The target was the molybdopterin synthase sulfur carrier subunit from unclassified Euryarchaeota.

Target sequence: MNDAGGVKITLLAFGPLAETLNWKRNELTVPHSTKIDAVLRILEIDEWKSQGLLVAINGLRCGFEAELGQGDELALLPPVSGG

Starting nanobody, numbered sequentially along the chain: QVQLVESGGGLVQPGGSLRLSCAASGSTATVNIMGWYRQAPGKQRELVAHIHILGRTKYADSVKGRFTISRDNAKNTVYLQMNSLKPEDTAVYYCNENALVSVGPGGTSSKEVDSWGQGTQVTVSS

Computed backbone of the complex, before any changes:
Amino acid sequence: MNDAGGVKITLLAFGPLAETLNWKRNELTVPHSTKIDAVLRILEIDEWKSQGLLVAINGLRCGFEAELGQGDELALLPPVSGG
Amino acid sequence: QVQLVESGGGLVQPGGSLRLSCAASGSTATVNIMGWYRQAPGKQRELVAHIHILGRTKYADSVKGRFTISRDNAKNTVYLQMNSLKPEDTAVYYCNENALVSVGPGGTSSKEVDSWGQGTQVTVSS
């Protein structure tokens, strides 16, 4: 199959965000050069940004404008108390 | 590029049911939100329900408990089961897809694309 128009990423959700989503780990294929912010919008979790959401690719904190690549693990880290 | 084809509308008595379908033909999107908006004469288009690729749903307050949205990702098709229909549900129902798609030479970038169907009439009347 020659549909190399996308990259496969792993989504990791934590704390109250994982509870809201009803999953802690999921997979998604997104177009090349997709920014984290676009994923948050399509999954309807971009409102968490104003609540202090942080993100990391492969364990390294980054901005929402960072682009996703093949095999990336995108961690979605909401503020939590005791967490 | 993508064509959204609705079906399932029609005339039904109050209290009846209809099931709407919308197939996204020609779509290569692997991440999207699909759903239904409606517009009654003289009114603004309003969200009815939508569901994203990972299965999370959202409903307008006026339809909660009566309408159920679901999707078949293998067919790239979304369904709206409408039960306990009321005259105020009368409207044209539009299928919508918001998707991330590849753009540019060789698919080297992406953008969000918003697509709409032609609409299907739902009329609830005795």
């Amino acid at each position: 199959m020659n549909d190399a128009g996308g990259v496969k990423i792993t989504l990791l959700a934590f704390g109250p965000l994982a509870e809201t989503l009803n999953w802690k780990r999921n997979e998604l294929t997104v177009p090349h050069s997709t920014k984290i912010d676009a994923v948050l919008r399509i999954l309807e979790i971009d409102e968490w940004k104003s609540q202090g959401l942080l993100v990391a690719i492969n364990g390294l904190r980054c901005g929402f404008e960072a682009e996703l690549g093949q095999g990336d693990e995108l961690a979605l880290l909401p503020p939590v108390s005791g967490g | 590029q993508v064509q959204l084809v609705e079906s399932g509308g029609g005339l039904v008595q109050p209290g009846g049911s209809l099931r709407l379908s919308c197939a996204a033909s020609g779509s290569t999107a692997t991440v999207n939100i699909m759903g239904w908006y409606r517009q009654a004469p003289g009114k603004q288009r309003e969200l009815v329900a939508h569901i994203h690729i990972l299965g999370r749903t959202k409903y307008a307050d006026s339809v909660k408990g009566r309408f159920t949205i679901s999707r078949d990702n293998a067919k790239n098709t979304v369904y709206l089961q409408m039960n306990s229909l009321k005259p105020e549900d009368t409207a044209v129902y539009y299928c919508n897809e918001n998707a991330l798609v590849s753009v540019g030479p060789g698919g080297t970038s992406s953008k969000e694309v918003d697509s709409w169907g032609q609409g299907t009439q739902v009329t609830v009347s005795s």

All structures and effects on binding described here were computed, not measured.

The first mutant changed binder Ala99 to Arg and Leu100 to Phe, both in CDR3. Ala99 had grazed target Ile42, while Leu100 had packed against target Pro31, Ala38 and Ile42. The predicted effect was much weaker binding than that of the starting design, which remained the parent. No reliable pose emerged, though the larger side chains may have crowded this patch.

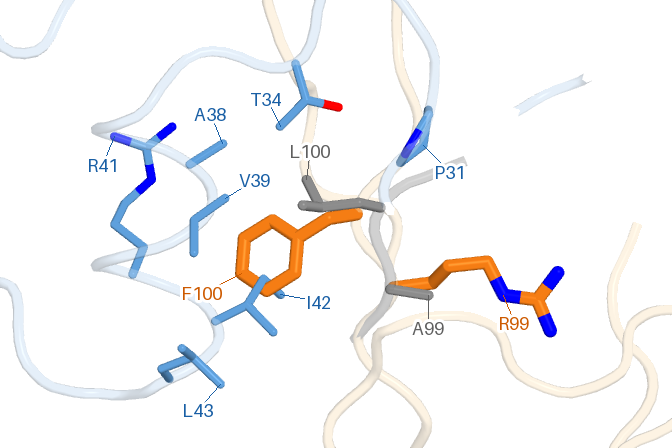
Leu100 to Phe and Ala99 to Arg, overlaid on the parent's pose near Pro31, Ala38 and Ile42, with old side chains gray, new ones orange and target residues blue. Here and below, any dashes link polar atoms that lie close in one sampled model; some don't hold up in repeat predictions, and the text doesn't count them.

Next came Val31 to Ile in CDR1 and Glu112 to Tyr in CDR3. Val31 had rested on target Leu28, Val30 and Ile42, and Glu112 had formed a salt bridge with target Arg41. This mutant was predicted to underperform the parent. Its pose was uncertain, but a neutral tyrosine could not have kept the charge pair.

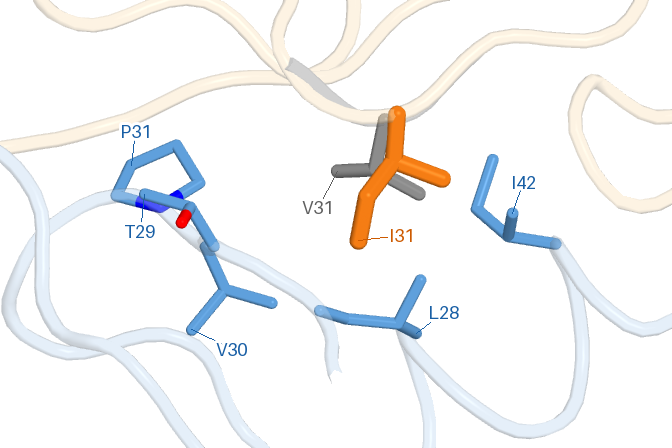
Val31 to Ile near target Leu28, Val30 and Ile42.

Leu54 to Met, in CDR2, was paired with Leu100 to Phe. Leu54 had nestled among target Trp23, Asn26, Leu28 and Leu43, and Leu100 against the Pro31 patch. With these in place, predicted binding fell sharply. There was no dependable pose, and either substitution could have disturbed a hydrophobic fit.

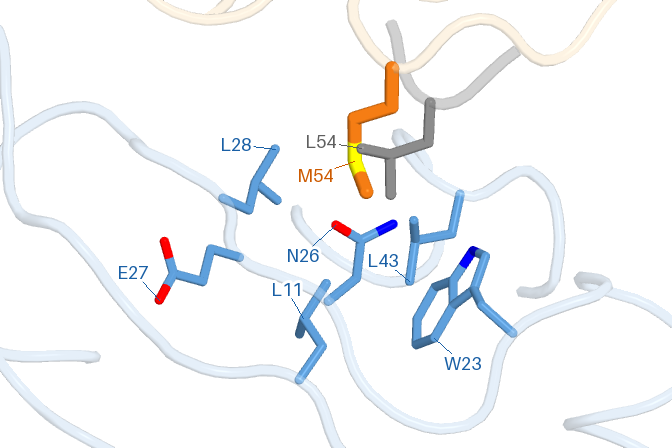
Leu54 to Met near target Trp23, Leu28 and Leu43.

Leu54 to Val altered the same contact, while Ser110 to Leu replaced a CDR3 residue that touched target Pro31 and hydrogen-bonded to Thr34. The pair yielded a far looser predicted binder, without a settled pose. Valine's shorter reach and leucine's lack of a hydroxyl were both plausible causes.

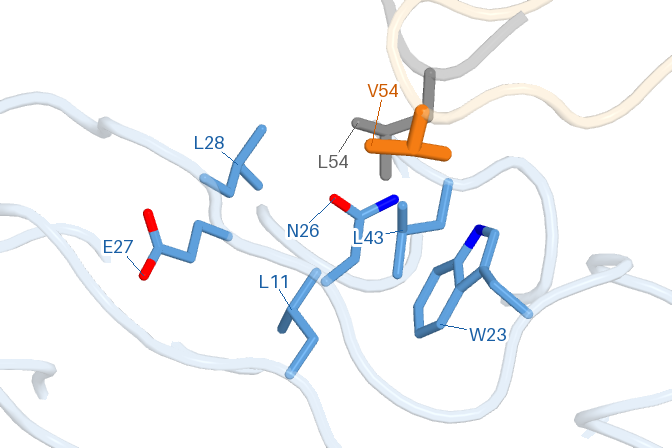
Leu54 to Val near target Trp23, Leu28 and Leu43.

Leu100 to Asn came with Val101 to Asp. Leu100 had covered target Pro31, Ala38 and Ile42, whereas Val101 only brushed Pro31. The expected effect was much weaker binding. The model could not place the binder confidently, perhaps because polar groups suited this nonpolar surface poorly.

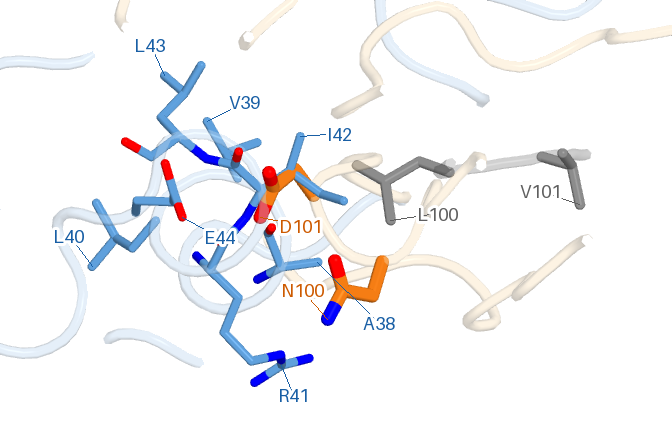
Leu100 to Asn and Val101 to Asp, overlaid on the parent's pose near target Ala38 and Ile42.

Gly107 to Ser and Ser109 to Thr altered CDR3 residues that skimmed target His32 and, for Ser109, also Ser33. The mutant was predicted to track the parent closely and was not kept. Both contacts stayed faint, suggesting these positions contributed little, and binder Ser102 lost its hydrogen bond to the target Gly5 backbone.

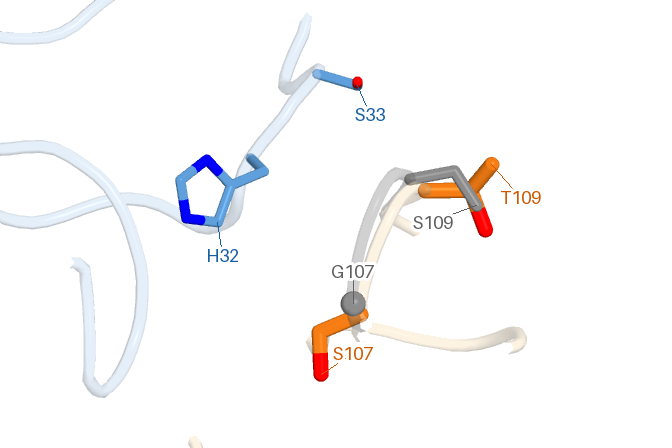
Ser109 to Thr and Gly107 to Ser near target His32 and Ser33.

Leu54 to Val, at the target's Trp23 patch, was then combined with Leu100 to Gln, at its Pro31 patch. Predicted binding fell steeply. No trustworthy pose resulted, and shortening one leucine while making the other polar may have weakened both contacts.

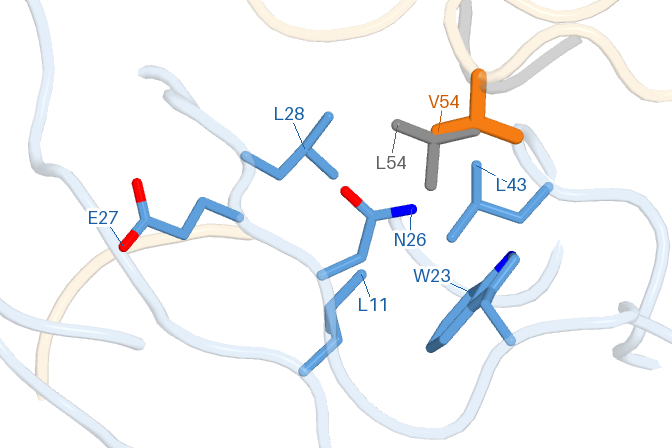
Leu54 to Val, overlaid on the parent's pose near target Trp23, Leu28 and Leu43.

Leu100 to Ile was tried with Ser110 to Asn. Both old residues had touched target Pro31, with Leu100 also on Ala38 and Ile42 and Ser110 bonded to Thr34. The pair yielded a tighter predicted binder, which became the parent. Ile100 kept leucine's contacts and added target Thr34. Asn110 stayed on Pro31 and now hydrogen-bonded to the backbone of target His32 and Ser33, although binder Ser102 lost its bond. Isoleucine's different branching or the amide's longer reach could have helped.

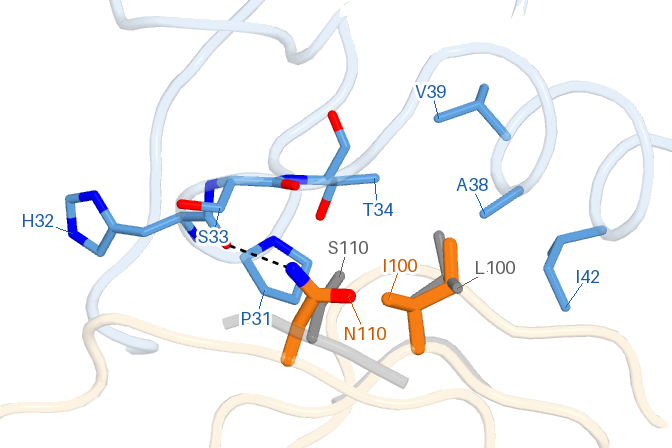
Leu100 to Ile and Ser110 to Asn near target Pro31, His32, Ser33 and Thr34.

Ser102 to Tyr and Thr108 to Asn followed in CDR3. Ser102 had lightly touched target Ala4 and Pro31, and Thr108 His32 and Ser33. The computed effect was much weaker binding. The pose was unreliable, and such slight original contacts did not explain the loss.

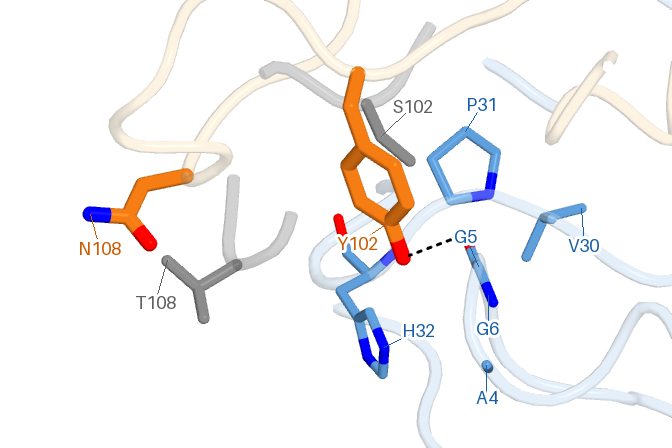
Ser102 to Tyr and Thr108 to Asn near target Ala4, Pro31 and His32.

Thr30 to Val in CDR1 accompanied Arg56 to Leu in CDR2. Thr30 had packed against target Thr29 and hydrogen-bonded to its backbone, while Arg56 had bonded to the target Thr20 backbone. The mutant was expected to underperform the parent. Binder Val30 lay against target Thr29, Val30 and Pro31, but Leu56 made only glancing contacts, and binder Ile33 left target Ile42. The added packing apparently did not repay two lost hydrogen bonds.

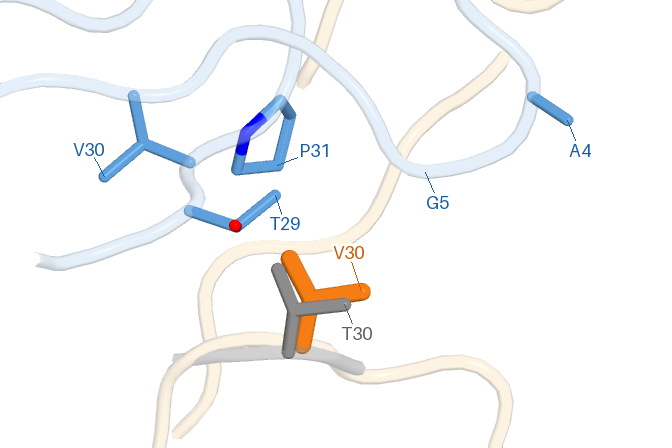
Thr30 to Val near target Thr29, Val30 and Pro31.

His52 to Asn in CDR2 was joined by Asn98 to Tyr in CDR3. His52 had leaned on target Leu43, and Asn98 on target Ile42. With both in place, predicted binding rose greatly, making this the parent. Asn52 hydrogen-bonded to target Glu44, while Tyr98 packed against Ile42 and hydrogen-bonded to target Arg41. These bonds at the helix end probably outweighed the packing lost between binder Val31 and target Val30, and between binder Ile100 and target Thr34. Neither substitution was tested alone.

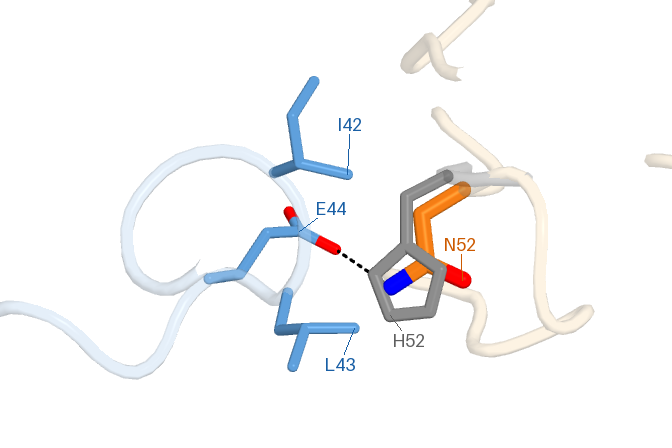
His52 to Asn near target Ile42, Leu43 and Glu44.

Asn32 to Arg, in CDR1, came with Thr108 to Ser. Asn32 had grazed target Ile42, and in this parent the Thr108 backbone bonded to target Ser33. The pair yielded a far looser predicted binder. Arg32 gained no real contact, Ser108 lost the backbone bond, and binder Thr30 and Asn52 lost their bonds to target Thr29 and Glu44. Such scattered losses suggested that the loops had shifted.

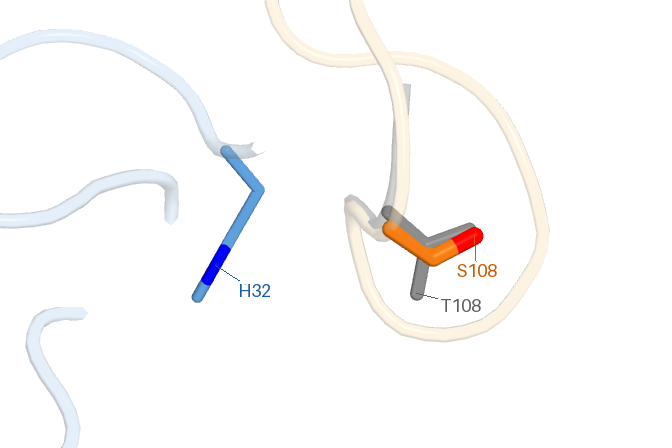
Thr108 to Ser near target His32.

Leu54 to Pro and Val101 to Leu replaced one residue seated against target Trp23, Asn26, Leu28 and Leu43 and another that brushed target Pro31. The predicted effect was much weaker binding. Pro54 lost Trp23 and only skimmed the rest, while Leu101 stayed peripheral. Hydrogen bonds were lost or rearranged elsewhere, although binder Arg56 gained a salt bridge with target Glu44. Proline's compact, rigid ring probably could not fill leucine's place.

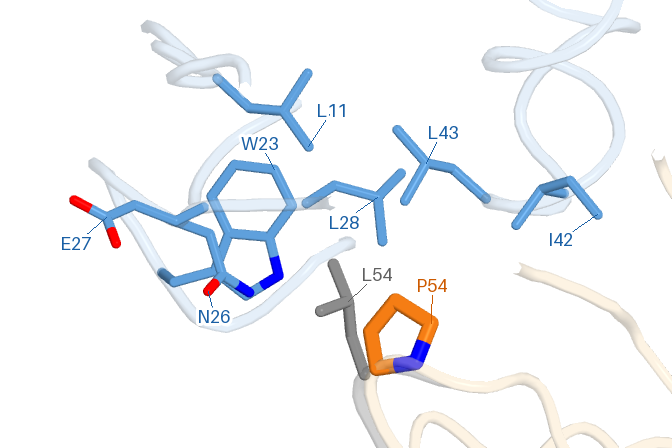
Leu54 to Pro near target Trp23, Asn26, Leu28 and Leu43.

Ile33 to Phe, in CDR1, was combined with Tyr98 to Trp. Ile33 had lain against target Ile42 and Glu44, and Tyr98 had touched Ile42 and bonded to Arg41. The mutant was predicted to underperform the parent by a wide margin. Phe33 exchanged Ile42 for Arg41, and Trp98 packed against both without the hydrogen bond. Binder Thr30 and Asn52 also lost bonds, so the larger rings may have displaced the binder.

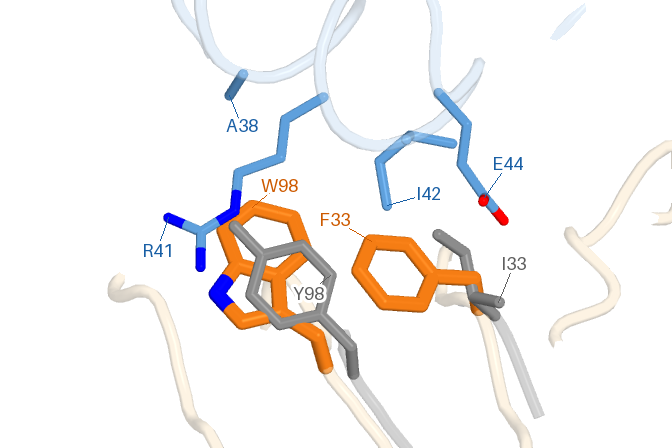
Ile33 to Phe and Tyr98 to Trp near target Arg41, Ile42 and Glu44.

Ile100 to Leu and Asn110 to Ser restored two starting residues. Ile100 had covered target Pro31, Ala38 and Ile42, and Asn110 had bonded to the target His32 and Ser33 backbone. Predicted binding fell. Leu100 kept the same partners, but Ser110 retained only its packing against Pro31. This hinted that the amide mattered, although the two positions had again changed together.

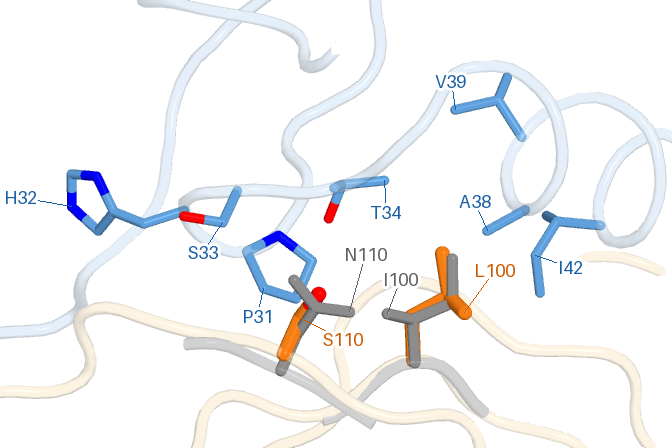
Ile100 to Leu and Asn110 to Ser near target Pro31, His32 and Ser33.

Ile100 to Asp, at the target's Pro31 patch, came with Gly107 to Phe, at a position that had just reached target His32. They yielded a far looser predicted binder with no credible pose. Burying a charge against nonpolar residues was a likely cost, though replacing glycine may also have strained the loop.

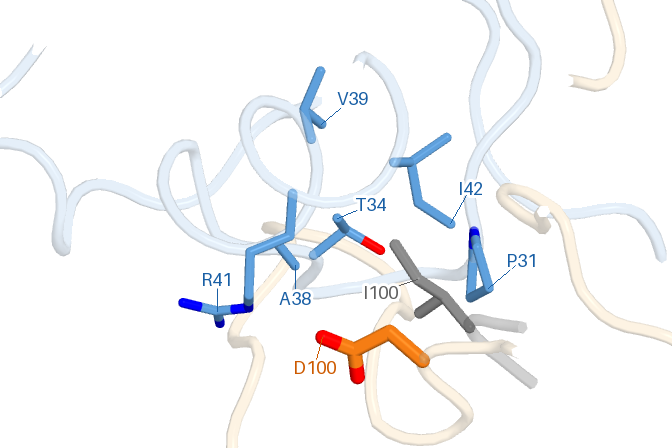
Ile100 to Asp, overlaid on the parent's pose near target Pro31, Ala38 and Ile42.

Val31 to Ala was paired with Ile53 to Val in CDR2. Val31 had packed against target Leu28, and Ile53 had grazed target Leu28 and Ile42. The predicted effect was stronger binding, and both were kept. Ala31 rested on Ile42, while Val53 stayed marginal. Binder Asn52 gained a bond to the Ile42 backbone and Ile100 regained target Thr34, though Leu54 left Leu28. The smaller side chains may have let the binder settle closer to the helix.

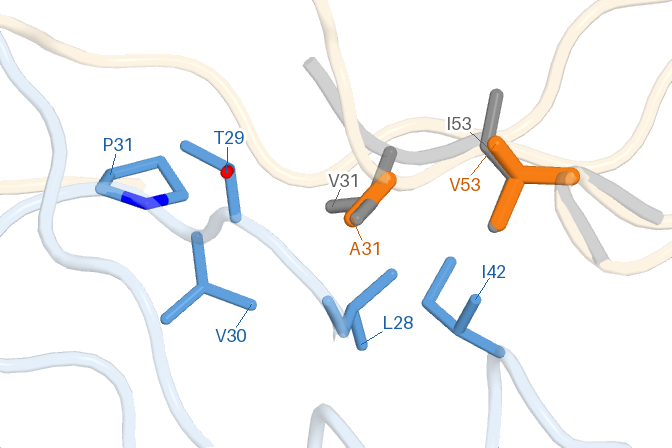
Val31 to Ala and Ile53 to Val near target Leu28 and Ile42.

This mutant was the best overall, with a confidently modelled interface and far stronger predicted binding than the start. It carried Val31 to Ala, His52 to Asn, Ile53 to Val, Asn98 to Tyr, Leu100 to Ile and Ser110 to Asn.

Final sequence: QVQLVESGGGLVQPGGSLRLSCAASGSTATANIMGWYRQAPGKQRELVAHINVLGRTKYADSVKGRFTISRDNAKNTVYLQMNSLKPEDTAVYYCNEYAIVSVGPGGTSNKEVDSWGQGTQVTVSS

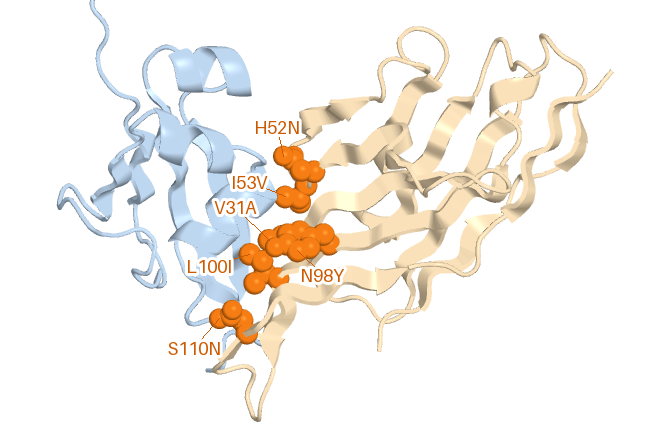
The final complex, with the target pale blue, the binder pale orange and side chains that differ from the start as orange spheres.

The predictions favored a binder that surrounded target Ile42 with well-fitted side chains: alanine at binder position 31, isoleucine at 33 and 100, and tyrosine at 98, whose hydroxyl could also reach target Arg41. Binder Leu54 covered a second patch at target Trp23 and Leu43. Around these, they favored polar partners: binder Glu112 for Arg41, His50 for Glu44, and Thr30, Asn52, Arg56 and Asn110 for exposed target backbone.

Because substitutions came in pairs, these preferences remained inferences. The predictions disfavored mutants with polar, charged or aromatic residues at binder position 100, with methionine, valine or proline at 54, or with larger rings at 33 and 98, as well as those trading polar contacts for hydrophobic side chains.